User: How can a nanobody grip a mostly helical surface that mixes acidic, basic and hydrophobic side chains? This site on a bacterial DUF86 domain-containing protein poses that problem.

Target: MKSDREFLRHIIDEIQFVMRETRGLTFDAFMKDEKLKRACTRSLEIIGEASKNLSAGLKKRHKDVQWKKLAGMRDKIIHFYFGVNWDIVWDVIEKRLPDLKDKVEKILQEEDGLKQGIARP

Starting nanobody: DVQLVESGGGLVQPGGSLRLSCAYSGSTNVITIYDWYRQAPGKERELVAGIIYSKRRPADSTNYADSVKGRFTISRDSAKNTVYLQMNSLKPEDTAVYYCNAEVYDGYDSDDYWGQGTQVTVSS

Predicted starting complex, target first:
């Protein structure tokens, strides 16, 4: 069983992996790299699954993240005939993940302060 | 909201051609999948062809059901806000009501919009 802290860290770790591995790539380069495409899809699945497991209390305290949409992301990037919609995957990577990372990092810091009961590093 | 209006259906002989149109309104500069579905009497609705609009690509990505590959072509004219399905070498098995669908993406989510359908009948 994992805590909210552990799920938040998983989300951050997966975002960091994707951002590092796609840094400086064009969409065309991404489309040609089958291993990277599969790895990024897996990371997005993990992010969505981890967000499903966050407590209702945490999600209520941090409404600036669209938790329900994030949890459903896997189902939205897969099309029956096309398979994975790589345009949406790339749009998420390029335009959404940096903002999500910042928000989740801030949430993790705030939640750590609450659970420790003191403001210490 | 996106509104979709299909047109171009009708009666045609086997081997003939029809061009279906799906006029859309309310669409924006977001990733959108336009699909044609069809439903024959007594059968489930099936995906026929799809086209993905994305500003990152110089050309739209398309895909087709195996049963129509080589005979049908999906295309999009952004100046006319219209998606087309060119249907060639039509067979009686292509008889169905054809529906246009738009799946419009906003961040991690999407909304589906459907037209009313247009009848295609292939009969000798």
């Amino acid at each position: 069983m994992k805590s909210d802290r552990e799920f938040l860290r998983h989300i951050i770790d997966e975002i960091q992996f994707v951002m590092r591995e796609t840094r400086g790539l064009t969409f065309d380069a991404f489309m040609k790299d089958e291993k990277l495409k599969r790895a990024c899809t897996r990371s997005l699945e993990i992010i969505g699954e981890a967000s499903k497991n966050l407590s209702a209390g945490l999600k209520k305290r941090h409404k600036d993240v669209q938790w329900k949409k994030l949890a459903g992301m896997r189902d939205k990037i897969i099309h029956f005939y096309f398979g994975v919609n790589w345009d949406i995957v790339w749009d998420v990577i390029e335009k959404r993940l940096p903002d999500l990372k910042d928000k989740v990092e801030k949430i993790l810091q705030e939640e750590d302060g609450l659970k420790q009961g003191i403001a210490r590093p | 909201d996106v509104q979709l209006v299909e047109s171009g259906g009708g009666l045609v002989q086997p081997g003939g051609s029809l061009r279906l149109s799906c006029a859309y309104s309310g669409s924006t500069n977001v990733i959108t999948i336009y699909d044609w579905y069809r439903q024959a009497p007594g059968k489930e609705r099936e995906l026929v062809a799809g086209i993905i609009y994305s500003k990152r690509r110089p050309a739209d990505s398309t895909n087709y059901a195996d049963s129509v590959k080589g005979r049908f072509t999906i295309s999009r004219d952004s100046a006319k806000n219209t998606v087309y399905l060119q249907m060639n070498s039509l067979k009686p098995e292509d008889t169905a009501v054809y529906y246009c669908n738009a799946e419009v993406y906003d961040g991690y989510d999407s909304d589906d919009y459907w037209g009313q359908g247009t009848q295609v009948t292939v009969s000798s």

Expert: Each patch calls for its own chemistry. All structures and binding outcomes here are computed, not measured. Numbering is sequential, without an antibody scheme, and the best design so far is the template.

User: The binder's CDR3 Tyr108 rests on target Lys69, Leu70, Met73, Val92 and Arg96. Would Y108W disrupt predicted binding?

Expert: No, it enhances it, making this the template. Tryptophan keeps those partners and adds target Leu100, probably because its larger ring covers more hydrophobic surface.

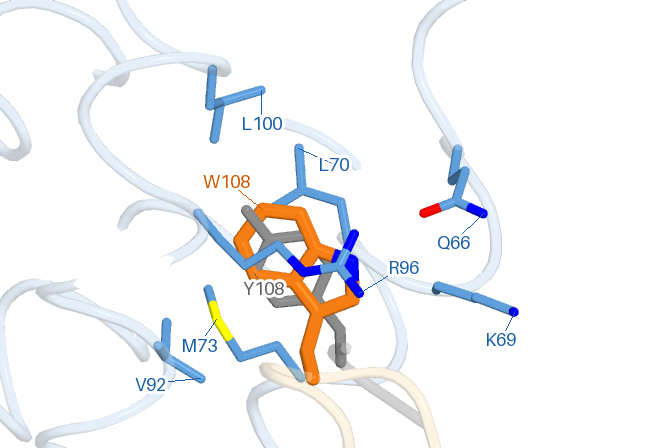
Y108W near Leu70, Met73 and Leu100, with the old side chain gray, the new orange and target residues blue. The close-ups each come from a single predicted structure, whose polar contacts are dashed; the text follows the consensus of the predictions, so the two can differ.

User: In CDR2, Gly50 grazes target Phe82, while Arg56 lies against Phe27 and Trp90 and pairs with Asp91 and Glu94. Would G50E/R56E be expected to outcompete the template?

Expert: No, it would plausibly lose badly. No reliable pose emerges. Glu56 may repel the target's acids, though Glu50 could also interfere.

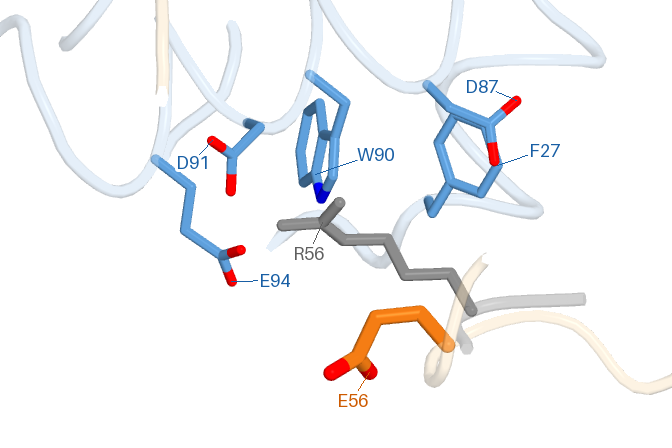
R56E with target Trp90, Asp91 and Glu94.

User: Neighboring Arg57 touches target Phe27 and forms a salt bridge with Asp87. Rate R56I/R57L: helps, hurts, or neutral?

Expert: It hurts predicted binding severely, leaving the docking uncertain. Aliphatic side chains probably leave the target's acids without polar partners.

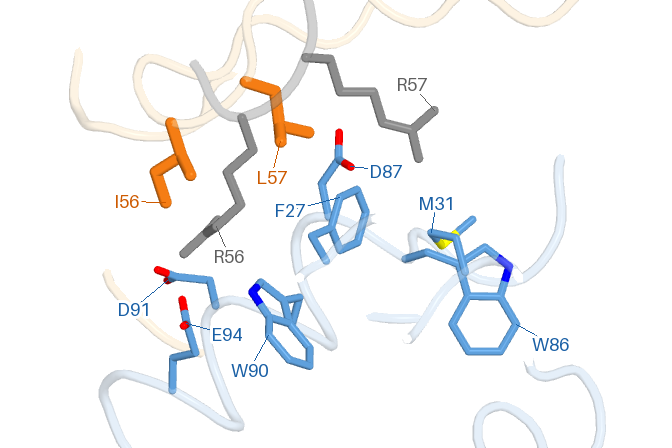
R56I/R57L with target Phe27, Asp87 and Asp91.

User: Binder Ile33 skims target Asn85 and Ile88, Ser54 hydrogen-bonds to Asp87, Glu103 pairs with Lys76, and Asp106 with Lys95 and Arg96. Compare I33F/S54L/E103N/D106Y with the template: which is modelled to bind more tightly?

Expert: The template, by far. The variant has no dependable pose, perhaps because several polar links disappear together.

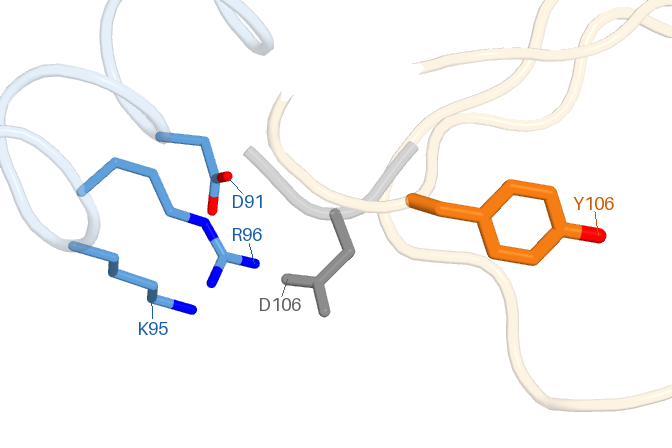
D106Y with target Lys95 and Arg96.

User: Besides Asp106's salt bridges, CDR3 hydrogen-bonds to target Asp91 through Gly107's backbone and to Lys76 through Ser110. Assess whether D106F/G107D/S110K damages binding.

Expert: It does; predicted binding suffers. Asp107 pairs with target Arg96, but Phe106 finds no lasting partner and Lys110 only brushes Lys76. Binder Glu103 and Asp109 lose salt bridges too, suggesting poorer charge matching.

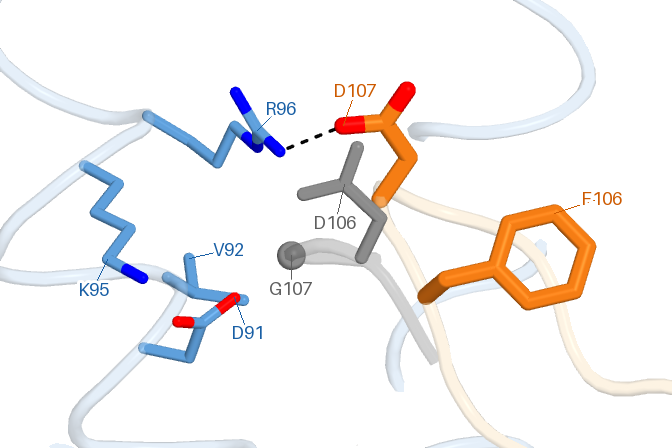
D106F/G107D with target Asp91, Lys95 and Arg96.

User: Binder Ile52 grazes target Asn85, and Arg56 still pairs with Asp91 and Glu94. Would I52L/R56Y disrupt predicted binding?

Expert: No, it improves, and both replacements carry forward. Leu52 makes only glancing contacts. Tyr56 packs against target Phe27 and Trp90 and hydrogen-bonds to Asp91, so a polar-tipped ring seems a suitable substitute for charge.

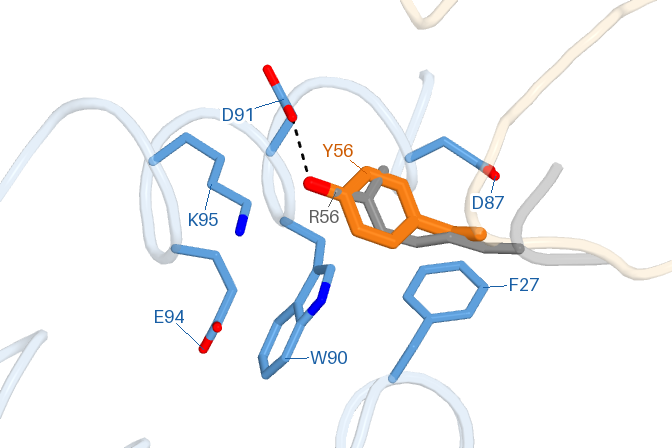
R56Y with target Phe27, Trp90 and Asp91.

User: CDR1's Ile33 now contacts target Phe80, Tyr81 and Phe82, and binder Lys55 sits near the like-charged Lys95. Would I33W/K55Y be expected to outcompete the template?

Expert: No, it would plausibly trail far behind. Trp33 trades those aromatics for target His79, and Tyr55's backbone bonds to Asp87. Binder Ile31 loses packing and Ser54 its hydrogen bond, so the added bulk may displace both loops.

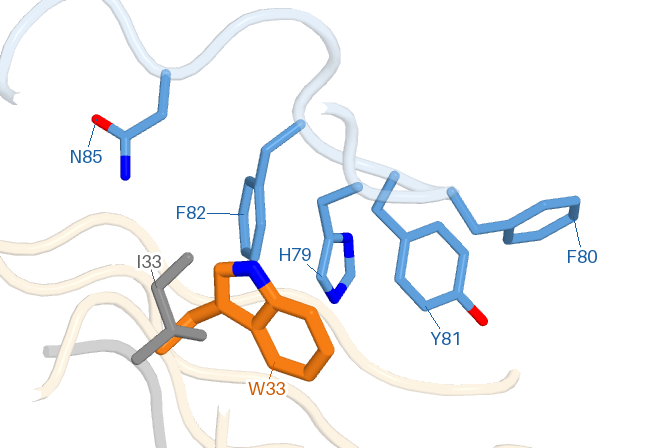
I33W with target His79, Phe80, Tyr81 and Phe82.

User: Ser54 hydrogen-bonds to target Asp87. Rate S54R.

Expert: It hurts greatly in the prediction, which yields no convincing complex. Despite its complementary charge, arginine is probably too long for a spot suited to a small hydroxyl.

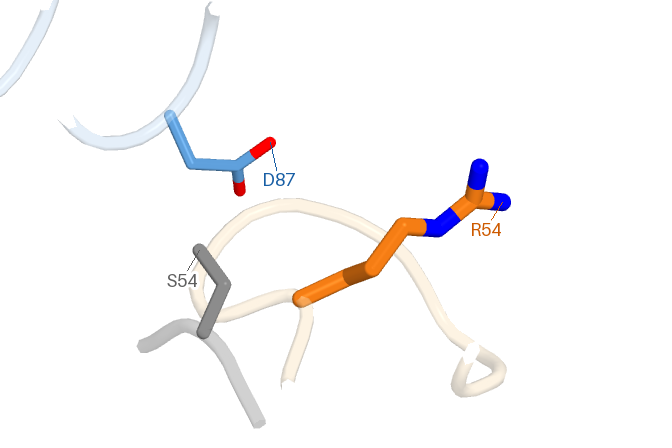
S54R with target Asp87.

User: Binder Arg57 pairs with target Asp87, Tyr105 touches Ile88, Trp108 covers the Leu70 and Met73 patch, and Asp109 meets Lys69 and Lys76. Which is predicted to bind more tightly, R57H/Y105I/W108H/D109Q or the template?

Expert: The template, by a wide margin. The variant's placement is unresolved; losing both charge and aromatic surface may explain why.

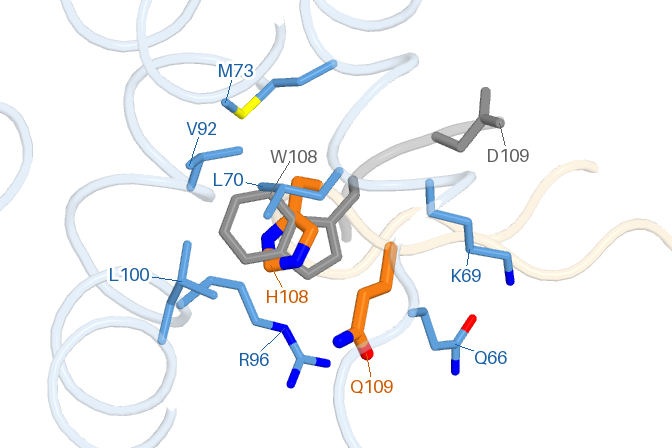
W108H/D109Q with target Lys69, Leu70 and Met73.

User: Binder Val30 grazes target Asp91, Lys55 remains near Lys95, and Gly107 brushes Val92 and Arg96. Assess whether V30K/K55R/G107Q damages binding.

Expert: It doesn't; predicted binding improves, giving a new template. Arg55 pairs with target Asp91, while Gln107 hydrogen-bonds to Gln66 and leans on Arg96. Either could account for the gain, as Lys30 has no stable contact.

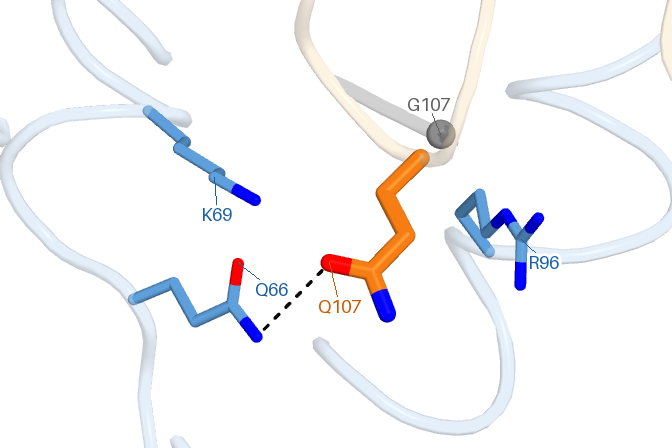
G107Q with target Gln66, Lys69 and Arg96.

User: Binder Ile51 skims target Phe82, Leu52 packs against it, Arg57 bonds to its backbone and to Asp87, and Ser110 grazes Lys76. Would I51Y/L52I/R57K/S110Q disrupt predicted binding?

Expert: Yes, severely, with no trustworthy pose. Lysine keeps the charge but may not bridge two partners as arginine does, though the other replacements cloud that inference.

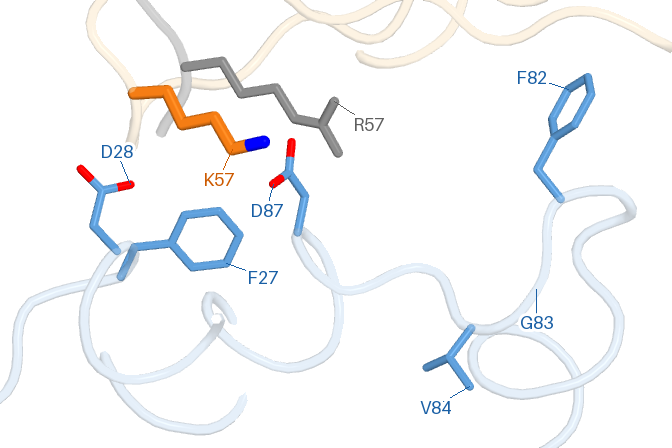
R57K with target Phe82, Gly83 and Asp87.

User: Binder Tyr34 has no steady partner, Asp35 hydrogen-bonds to target Tyr81, and Tyr105 bonds to His79 while touching Val84 and Ile88. Would Y34F/D35Y/Y105W be expected to outcompete the template?

Expert: Plausibly not; they look evenly matched, so the template stays. Phe34 remains unengaged, Tyr35 meets target Phe82, and Trp105 contacts Met73, Lys76, Ile77 and Ile88. New packing may offset lost hydrogen bonds, including Ser54's.

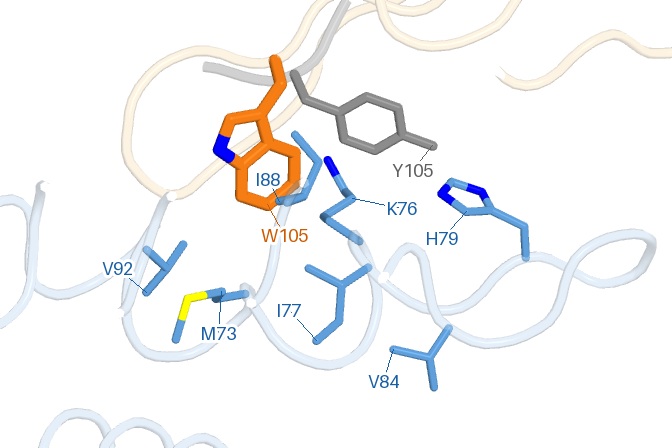
Y105W with target Met73, Lys76, Ile77 and Ile88.

User: Gly50 skirts target Tyr81 and Phe82, and Tyr105 retains its contacts. Rate G50T/Y105V.

Expert: It hurts predicted binding. Thr50 reaches target Phe82, but Val105 holds only Ile88, probably being too short to replace the ring.

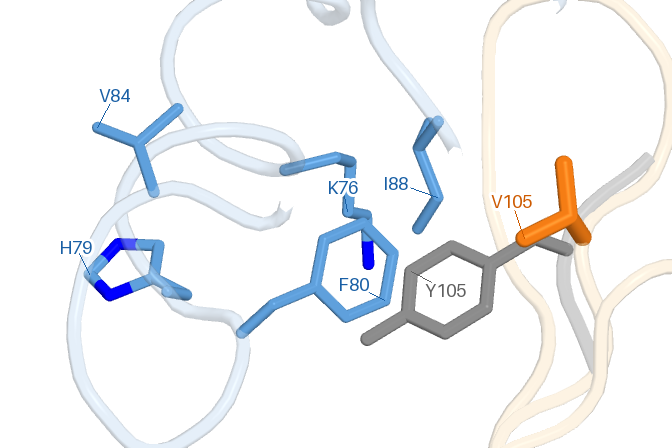
Y105V with target His79, Val84 and Ile88.

User: With Ile51 grazing target Phe82 and Ser54 bonded to Asp87, does I51K/S54A or the template have the tighter predicted binding?

Expert: The template, by far; the variant finds no credible pose. Alanine is small but lacks the hydroxyl, which may matter, although Lys51 could contribute.

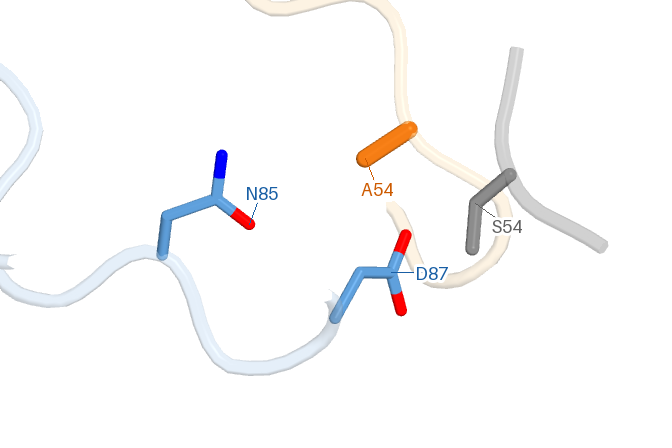
S54A with target Asn85 and Asp87.

User: Binder Ser54 and Arg57 both engage target Asp87. Assess whether S54V/R57H damages binding.

Expert: It does; predicted binding suffers heavily, without a well-defined complex. Valine cannot hydrogen-bond and histidine is short and mostly neutral, probably leaving Asp87 unsatisfied.

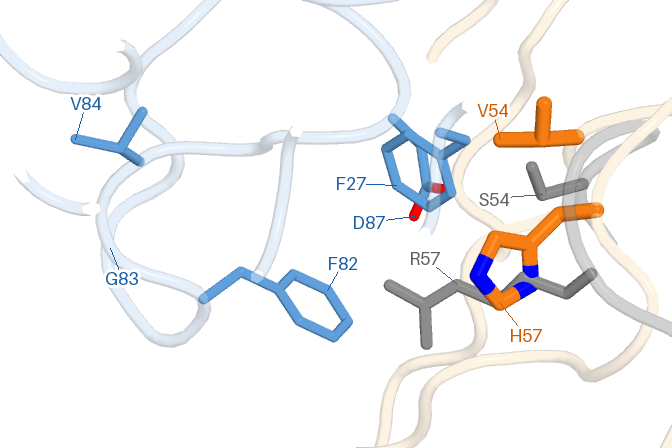
S54V/R57H with target Phe82 and Asp87.

User: Binder Thr32 lacks a steady contact, Asp35 bonds to target Tyr81, Tyr105 to His79, and Trp108 spans the patch from Leu70 to Leu100. Would T32S/D35Y/Y105W/W108L disrupt predicted binding?

Expert: No, it enhances it and becomes the template. Ser32 stays unengaged, Tyr35 rests on target Tyr81, and Trp105 contacts Lys76, Ile77, Phe80, Ile88 and Val92. Leu108 keeps only Lys69, Leu70 and Arg96. D35Y/Y105W was neutral alongside Y34F, so perhaps leucine makes room for Trp105, but no variant isolates that effect.

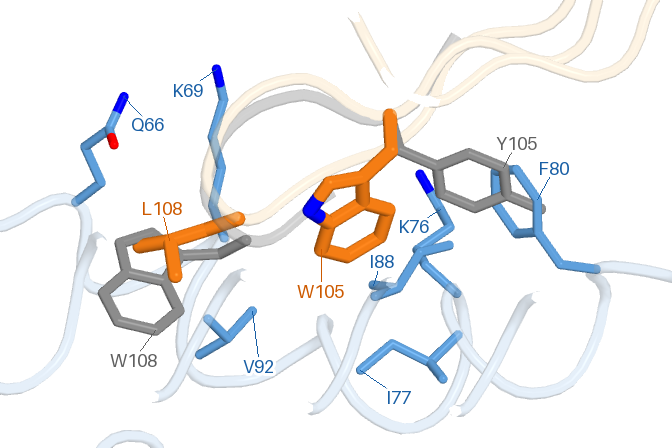
Y105W/W108L with target Lys69, Ile77, Phe80 and Val92.

User: Which design is best overall?

Expert: That last variant, predicted to bind far better than the start, with a confidently modelled interface.

Final nanobody: DVQLVESGGGLVQPGGSLRLSCAYSGSTNKISIYYWYRQAPGKERELVAGILYSRYRPADSTNYADSVKGRFTISRDSAKNTVYLQMNSLKPEDTAVYYCNAEVWDQLDSDDYWGQGTQVTVSS

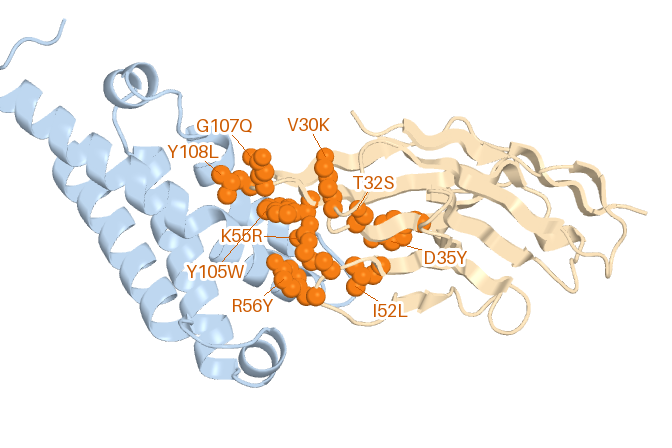
The final complex, with the target pale blue, the binder pale orange and changed side chains as orange spheres.

User: What does this target want from a binder?

Expert: The predictions favor serine at 54 and arginine at 57 facing target Asp87. Every variant replacing either fares far worse, though only S54R stands alone. They also favor Arg55 beside target Asp91, and Tyr56 against Phe27 and Trp90 with its hydroxyl toward Asp91 and Glu94.

Binder Ile33, Tyr35 and Leu52 suit the target's aromatic loop from Phe80 to Phe82, while Ile31 covers Ile88. In CDR3, the predictions favor a large aromatic at 105, a hydrophobic side chain at 108 (tryptophan beside Tyr105, leucine beside Trp105) and Asp109 near the target's lysines.

Judging mostly from combined replacements, avoid acidic or aliphatic residues at 56, bulky rings at 33, small side chains at 105, and stripping CDR3 of its acids.